# Reading a Mixed Greasy and Acidic Surface: Changes to a Small Helical Binder

The target is an SRPBCC domain-containing protein from bacteria. The chemical problem is one of mixed character: the chosen site sets aromatic and other greasy side chains beside acidic ones, with flexible glycine-containing stretches nearby. A binder must cover the greasy parts, answer the negative charge, and fit closely where there is little side chain to hold. Every structure and outcome here is computed, not measured; no experiment backs any of them.

Target sequence: MMNMNETKISKAASGKALIVTRDINAPVDAVWRAWTEAELLDQWWAPKPWKAVTKRMDFTEGGQWFYKMTGPDGEGQWCLVDFGTIDPGKSFTATSVFADEDGNKAPGFPNMYWKNEFTATATGTTITVEMSFDSEAELEQIVGMGFKEGFTMALGNLDELLA

Starting binder sequence: SDPMEQMVRILAFALRFGEVEAPSVLDIIEKNGFDIEEVVERLRERLKKKPDAEELLERLDEFREELKELQEERRRRRRR

Predicted starting complex, target first:
């Protein structure tokens, strides 16, 4: 472990969102690139030994990121991300879903609404990630599938990538 | 595109990915109107072919019992 900074995860007062914050010891432009370029996302987005394998990436408002969260045996789970508002170098929103290999949303699983913010600091960058849901029950479903642990491990990979 | 098959794929991924909680999985099963035993059997068939199958199948058997106990507990609470 190289980065001594801690990932903090809390539930919003509404009960429908998780707020993730972490200080990253890297310049904001490097952190922004790591969140927006498929070649970099493929290296850190998944907890090891899993990895994201991007099928397509179009980081524009209304564009998509379609990737497979892939295990060491090559099997995994497709995810589709639709990008919303992009404020370059500062923030972007997205909606992600579990999907099949054709990009169709998996029925019965929630929409996951992301808001990612990147703030320069004296020692690097603070990321603020809000992950929200249509209901508290849907938030609890994703948490109960190991999201907090998985995302915390992925952010550790990000530290390694940017070290 | 079969909803049961899609759910089973996602659950198999979640089980291999990390710890998965019975209340959360039961909610998904019940929301879709599926039967616990059918879901578990499909999970078993998918997981038994994996390199890490031995550990996962042991966990699945324990998980099956957790799901069934929780479902019965919820049914008892609704009948009160």
């Amino acid at each position: 472990m190289m980065n001594m900074n801690e990932t903090k995860i809390s539930k919003a007062a509404s009960g429908k969102a998780l707020i993730v914050t972490r200080d990253i010891n890297a310049p904001v432009d490097a952190v922004w690139r790591a969140w927006t370029e498929a070649e970099l996302l493929d290296q850190w987005w998944a907890p090891k030994p899993w990895k994201a394998v991007t099928k397509r990436m179009d980081f524009t408002e209304g564009g998509q990121w379609f990737y497979k969260m892939t295990g060491p045996d090559g099997e995994g789970q497709w995810c589709l991300v639709d990008f919303g508002t992009i404020d370059p170098g500062k923030s972007f929103t997205a909606t992600s879903v579990f999907a099949d290999e054709d990009g169709n949303k998996a029925p019965g699983f929630p929409n996951m609404y992301w808001k990612n913010e990147f703030t320069a600091t004296a020692t690097g960058t603070t990321i603020t990630v809000e992950m929200s849901f249509d209901s508290e029950a849907e938030l609890e479903q994703i948490v109960g599938m190991g999201f907090k642990e998985g995302f915390t491990m992925a952010l550790g990979n990000l530290d390694e990538l940017l070290a | 595109s079969d909803p049961m098959e899609q759910m089973v794929r996602i659950l198999a991924f979640a089980l291999r990915f990390g710890e998965v909680e019975a209340p959360s999985v039961l909610d998904i099963i019940e929301k879709n109107g599926f039967d616990i035993e059918e879901v578990v059997e499909r999970l078993r068939e998918r997981l038994k072919k994996k390199p890490d199958a031995e550990e996962l199948l042991e966990r699945l058997d324990e998980f099956r019992e957790e799901l069934k106990e929780l479902q019965e507990e919820r049914r008892r609470r609704r009948r009160r």

The binder is an 80-residue helical miniprotein. Its helix 1 lays F13 and R16 on target W50, I10 on target Q77, F98 and F109, and F17 on target P47 and G150. The loop after it brings E21 to target G144, helix 2 reaches target Q141, and K50, in a later loop, faces target E75. Each design below changes the incumbent, the best design so far, and is compared with it.

## F13L, A14V, R16M, D27E

Three changes fall on helix 1 and one on helix 2. In the incumbent, F13 covers target W50, M69 and Q77; A14 meets M145; R16 lies on W50 and pairs with D73; D27 only grazes Q141. Together, F13L, A14V, R16M and D27E seem to diminish predicted affinity, and by a large margin. The incumbent stays. The model finds no dependable placement for the new side chains. One plausible factor is the loss of F13's aromatic ring beside W50, but four changes came at once.

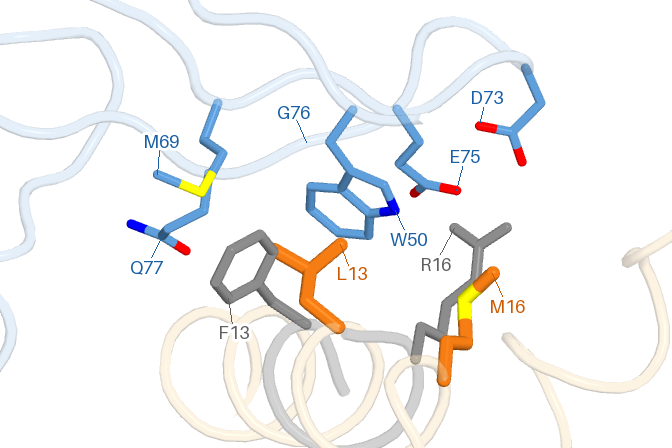
Close-up of F13L and R16M, with target residues W50, M69, D73, E75, G76 and Q77. Dashes in these pictures mark polar contacts in a single prediction; only those that persist from model to model count as bonds in the text.

## R9Y, R46M

R9, on helix 1, lightly touches target Q77. R46, on helix 3, forms a salt bridge with target E75. The R9Y, R46M form of the binder is predicted to grip the target less tightly, so the incumbent stays. The new contacts cannot be read with confidence. R46M removes a positive charge facing an acid, which may contribute, though R9Y is not separated from it.

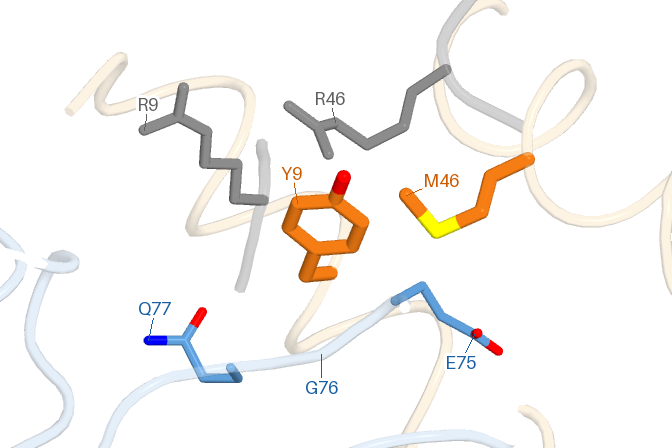
Close-up of R9Y and R46M, with target residues E75, G76 and Q77.

## E21M, P51L

Both positions are in loops. E21 packs on target G144 and shares a backbone-to-backbone hydrogen bond with it; P51 brushes D73. E21M with P51L weakens predicted binding severely, and the incumbent stays. No reliable pose emerges for either new residue. Methionine could in principle keep a backbone hydrogen bond, so the contacts alone don't explain the size of the drop.

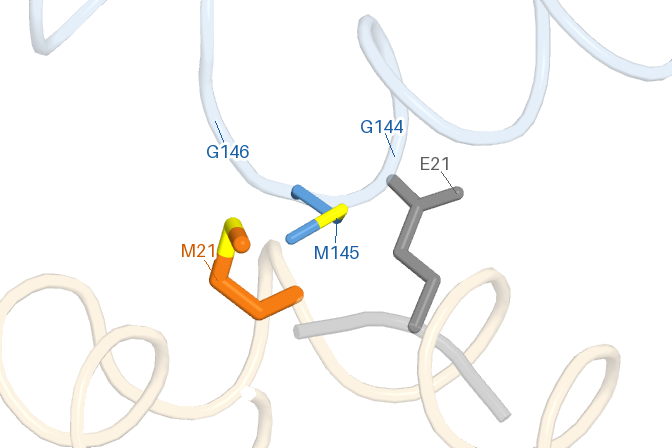
Close-up of E21M, with target residues G144, M145 and G146.

## M7L, N32L

M7, on helix 1, packs against target F109. N32, on helix 2, just reaches P107 and G108. M7L, N32L: a better binder, by prediction. Both changes are carried forward. L7 keeps the contact with F109, while L32 now packs properly on P107 and G108. Swapping a polar side chain for a greasy one beside a proline probably helps, though the pair was tested together.

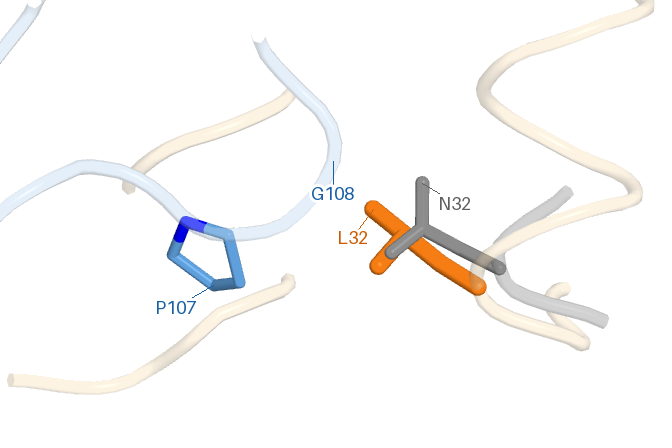
Close-up of N32L, with target residues P107 and G108.

## Q6K, E19L

Q6, on helix 1, packs on target D100 and A106. E19, in the loop after that helix, lies lightly against G144, M145 and G146. Checked in silico, Q6K with E19L looks like a steep binder downgrade, and the incumbent stays. Neither new side chain has a trustworthy position. A lysine near acidic D100 sounds attractive on charge alone, so the contacts leave this result unexplained.

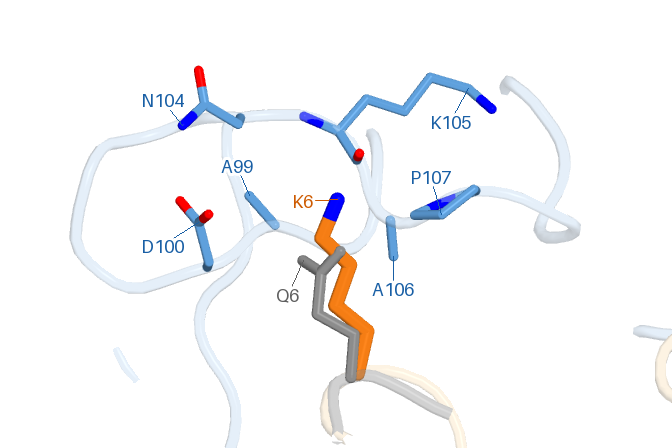
Close-up of Q6K, laid onto the earlier design's pose, with target residues A99, D100, N104, K105, A106 and P107.

## Q6K, E19R

The same Q6K returns, now with arginine at position 19. The old contacts are as before: Q6 on target D100 and A106, E19 lightly on G144, M145 and G146. After Q6K and E19R, the binder is expected to hold on to the target far more loosely than the incumbent does, which stays. Again the placement is uncertain. Two quite different residues at 19 accompany the same poor result, so K6 is a suspect, but so is the loss of E19.

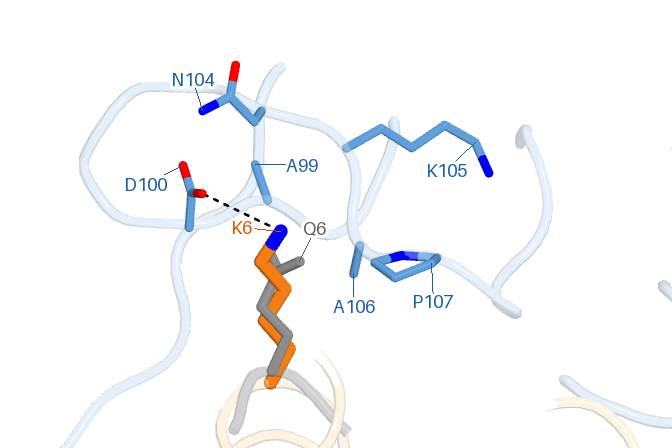
Close-up of Q6K, with target residues A99, D100, N104, K105, A106 and P107.

## A14F, V20P

A14, on helix 1, lightly touches target M145; V20, in the following loop, does the same to G144. A14F and V20P seem to enhance predicted affinity, and both are carried forward. F14 now packs on F98 and M145, P20 packs on M145, and nearby V25 joins them there. A large aromatic side chain likely covers greasy surface that alanine is too small to reach, though V20P may share the benefit.

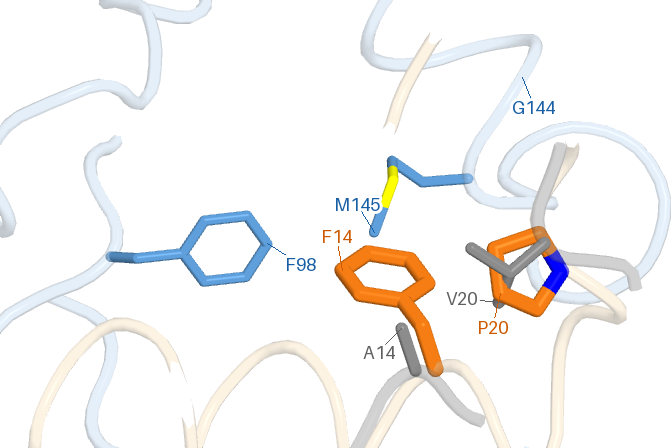
Close-up of A14F and V20P, with target residues F98, G144 and M145.

## F14Q, E19A

F14 packs on target F98 and M145, and E19 grazes G144. The F14Q, E19A form of the binder is predicted to grip the target much less tightly; the incumbent stays. The model settles on no clear pose for Q14 or A19. Replacing an aromatic ring with a polar amide beside F98 and M145 is a likely cost, but E19A could add to it.

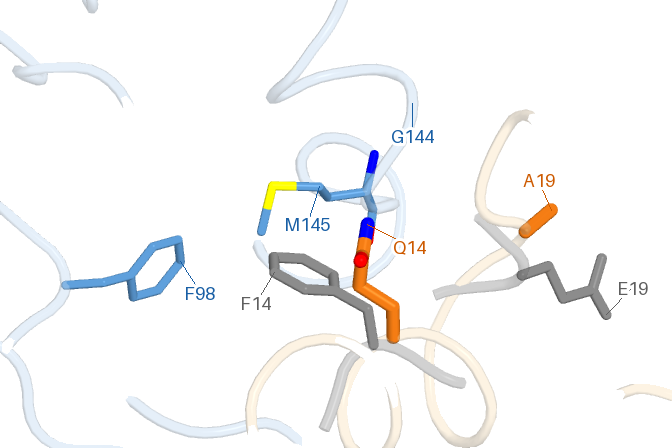
Close-up of F14Q and E19A, with target residues F98, G144 and M145.

## Q6T, I10Q, P20Y, E21N

Here Q6 packs on target D100 and A106, I10 on Q77, F98 and F109, P20 on M145, and E21 on G144, with its backbone hydrogen bond. Q6T, I10Q, P20Y and E21N together weaken predicted binding by a wide margin, and the incumbent stays. None of the four new residues is placed convincingly. I10Q sets a polar group against two phenylalanines, a plausible penalty, but the blame can't be divided.

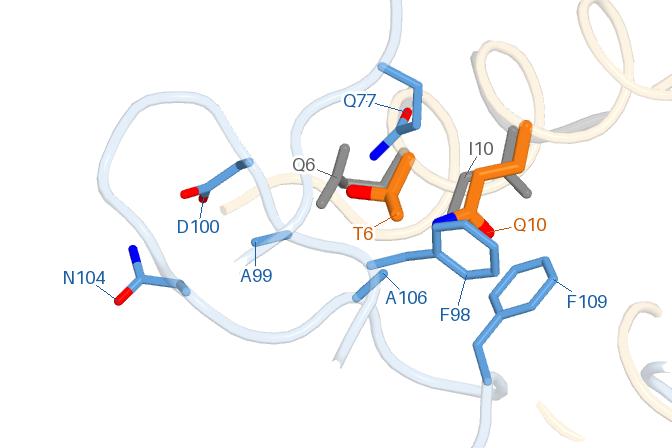
Close-up of I10Q and Q6T, laid onto the earlier design's pose, with target residues Q77, F98, A99, D100, N104, A106 and F109.

## P3M, F13D, R16W, K50H

P3 packs on target P107, and F13 on W50 and M69. R16 lies on W50 and pairs with D73, while K50 bridges D73 and E75. P3M, F13D, R16W, K50H: a far worse binder, by prediction, so the incumbent stays. M3 still meets P107, D13 hydrogen-bonds to W50, W16 spreads over K48, P49 and W50, and H50 packs on W50 and P72. New contacts are gained, yet F13's hold on M69 and the salt bridges to D73 and E75 are gone, which may outweigh them.

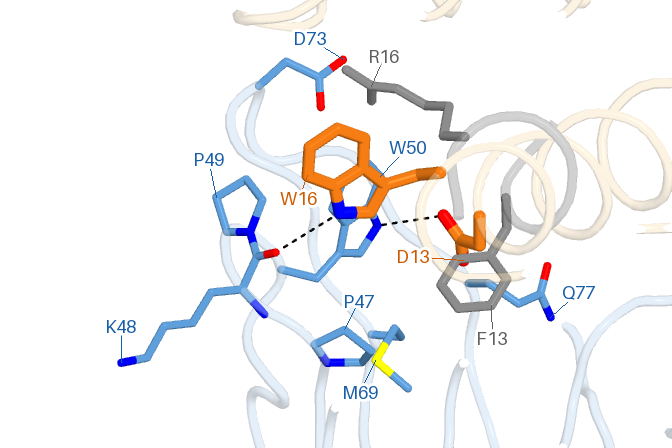
Close-up of R16W and F13D, with target residues P47, K48, P49, W50, M69, D73 and Q77.

## F14Y, L32I

F14 packs on target F98 and M145; L32 packs on P107 and G108. Checked in silico, F14Y with L32I looks like a binder downgrade, and the incumbent stays. Y14 and I32 touch the same target residues as their predecessors. The contacts therefore don't explain the loss, and the two changes can't be told apart.

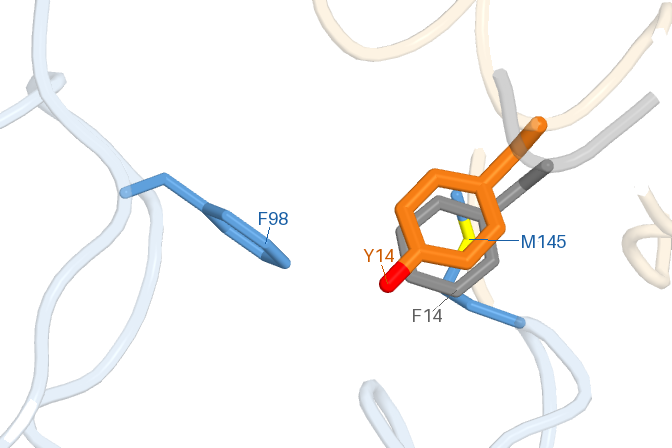
Close-up of F14Y, with target residues F98 and M145.

## R9K, L11F, F17L, L32N

R9 skims target G76 and Q77, L11 skims M145, F17 packs on P47 and W50, and L32 packs on P107 and G108. After R9K, L11F, F17L and L32N, the binder is expected to hold on to the target more loosely than the incumbent does, which stays. F11 gains F109 and M145, and L17 keeps its contacts, but N32 retreats to a light touch and P3 loses P107. Polar N32 beside a proline may be part of the cost.

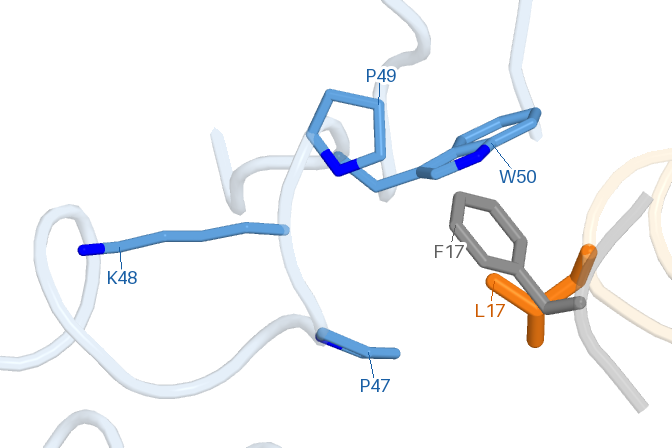
Close-up of F17L, with target residues P47, K48, P49 and W50.

## R16S, K50R

R16 packs on target W50 and pairs with D73; K50 bridges D73 and E75. R16S and K50R seem to enhance predicted affinity, and by a large margin. Both are carried forward. S16 packs on W50 and hydrogen-bonds to it, while R50 only skims W50 and D73. F13 gains P47, F14 gains G146, and F17 trades W50 for M153. A small residue at 16 may let its neighbors settle closer, but the lost salt bridges make this only a partial explanation.

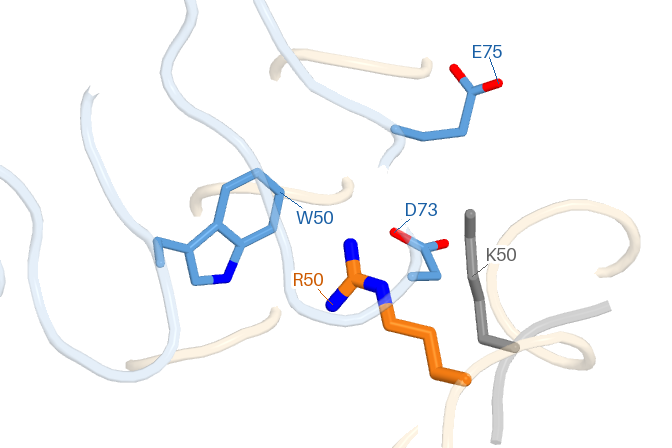
Close-up of K50R, with target residues W50, D73 and E75.

## P51R, R80E

Neither P51, in a loop, nor R80, at the tail, has a steady target contact. The P51R, R80E form of the binder is predicted to grip the target about as tightly, so the incumbent stays. R51 pairs with target D73 and hydrogen-bonds to the backbone of P72, and its own backbone hydrogen-bonds to D73. E80 touches nothing. The added contacts suit an acidic patch, yet they bring no visible gain here.

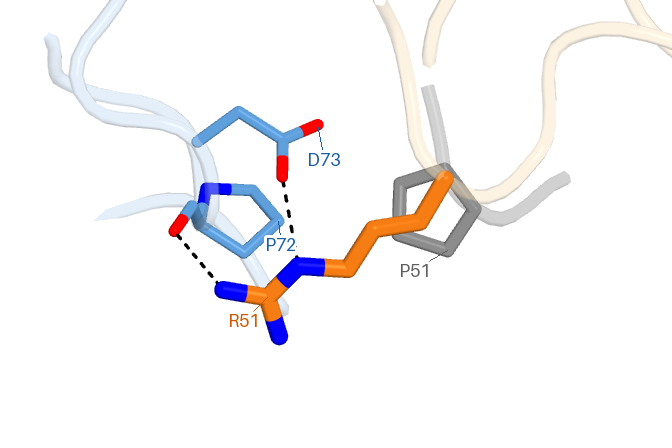
Close-up of P51R, with target residues P72 and D73.

## L7Q, L32Y

L7 packs on target F109, and L32 on P107. L7Q with L32Y weakens predicted binding greatly, and the incumbent stays. Q7 still lies on F109, but Y32 shifts to G108, and S1, P3 and Q6 lose contacts with D100 or P107. A polar side chain against F109 is a likely poor match, though L32Y is not excluded as a cause.

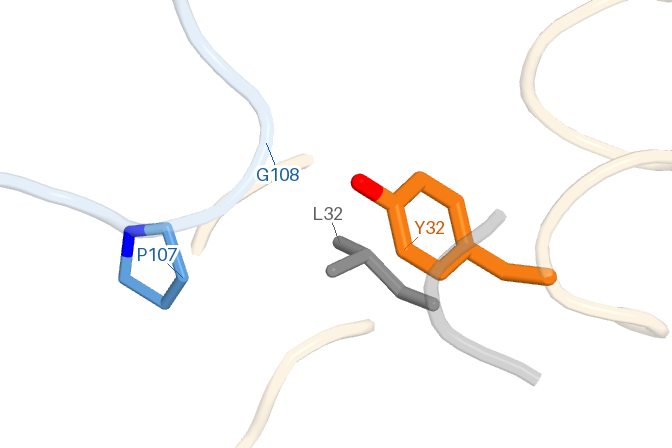
Close-up of L32Y, with target residues P107 and G108.

## S24A, D52R

S24, on helix 2, packs on target G144; D52, in a loop, has no steady contact. S24A, D52R: no real change in predicted binding, and the incumbent stays. A24 still packs on G144, and R52 finds no partner. Unchanged contacts fit an unchanged result.

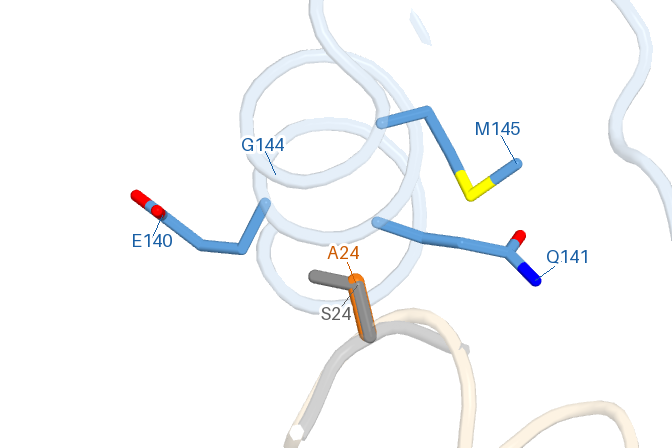
Close-up of S24A, with target residues E140, Q141, G144 and M145.

## G18A, E41R

G18 sits in the loop after helix 1 and E41 on helix 3; neither steadily touches the target. Checked in silico, G18A with E41R looks like a binder upgrade, and both changes are carried forward. A18 now packs on target E149, and L32 regains G108, while R41 stays clear of the target. The small side chain added at 18 may help by filling space, but E41R isn't ruled out.

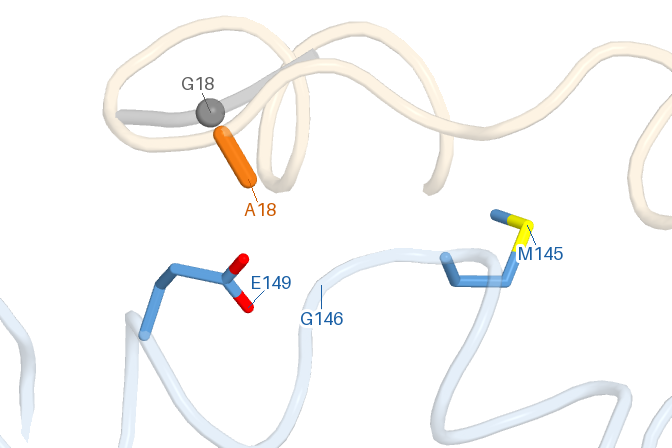
Close-up of G18A, with target residues M145, G146 and E149.

## L11I, S24A, P51R, F63L

L11 packs on target M145 and S24 on G144; P51 and F63 make no steady contact. After L11I, S24A, P51R and F63L, the binder is expected to hold on to the target more tightly than the incumbent does, and all four are carried forward. A24 now reaches Q141, G144 and M145, and R51 pairs with D73. I11 eases off M145, and L63 touches nothing. Positive charge beside D73 may contribute, but no single change can claim the gain.

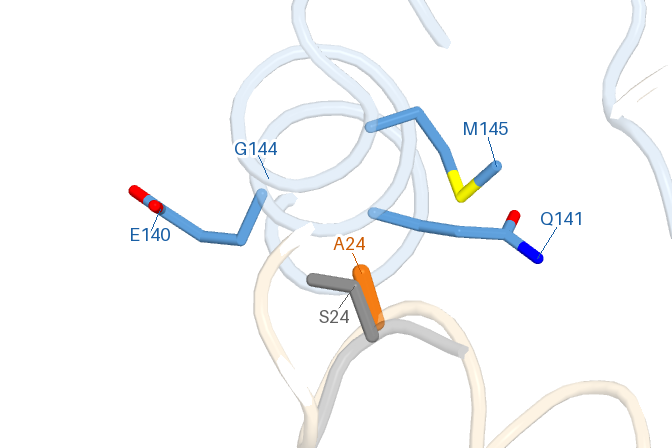
Close-up of S24A, with target residues E140, Q141, G144 and M145.

## The best design

This last design is the overall best, predicted to bind far better than the start. It carries M7L, L11I, A14F, R16S, G18A, V20P, S24A, N32L, E41R, K50R, P51R and F63L.

Final binder sequence: SDPMEQLVRIIAFFLSFAEPEAPAVLDIIEKLGFDIEEVVRRLRERLKKRRDAEELLERLDELREELKELQEERRRRRRR

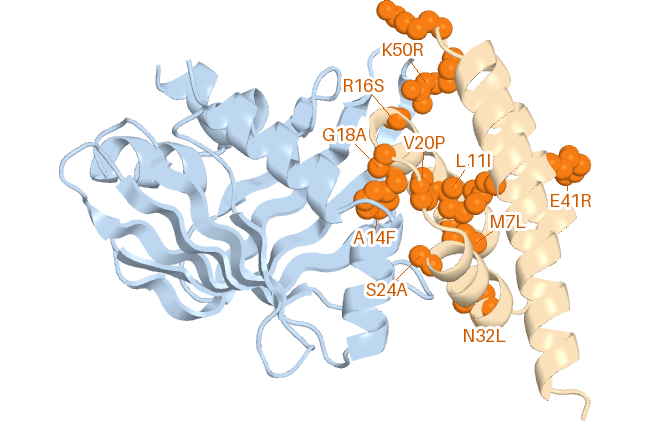
The whole final complex, target pale blue and binder pale orange, with side chains that differ from the start as orange spheres.

## What this target wants from a binder

The predictions favor a greasy face on helix 1. Leucine at 7 and isoleucine at 10 meet target F109, and phenylalanines at 13, 14 and 17 cover a stretch including P47, W50, F98 and M145. Polar replacements at 7, 10, 13 and 14 appear only in designs that fare far worse, always with other changes. Position 16, over W50, does well with serine in the best design; methionine and tryptophan there came with heavy losses.

Position 32 favors leucine beside P107; asparagine, isoleucine and tyrosine all appear in weaker designs. Around G144, the predictions favor keeping E21, and alanine at 24 is at least tolerated. Q6 and E19 are also best left alone, although the contacts don't say why.

Near D73 and E75, the predictions favor positive charge: in the best design, R50 pairs with both acids and R51 with D73. Arginine at 51 made no difference in one pairing and joined a gain in another, so its value stays uncertain. D52 sits close to D73 with the same charge, an apparent mismatch, yet D52R brought no gain when tried with S24A. The safest course is to keep the greasy face intact, place positive charge by the acids, and avoid polar groups against the aromatic surface.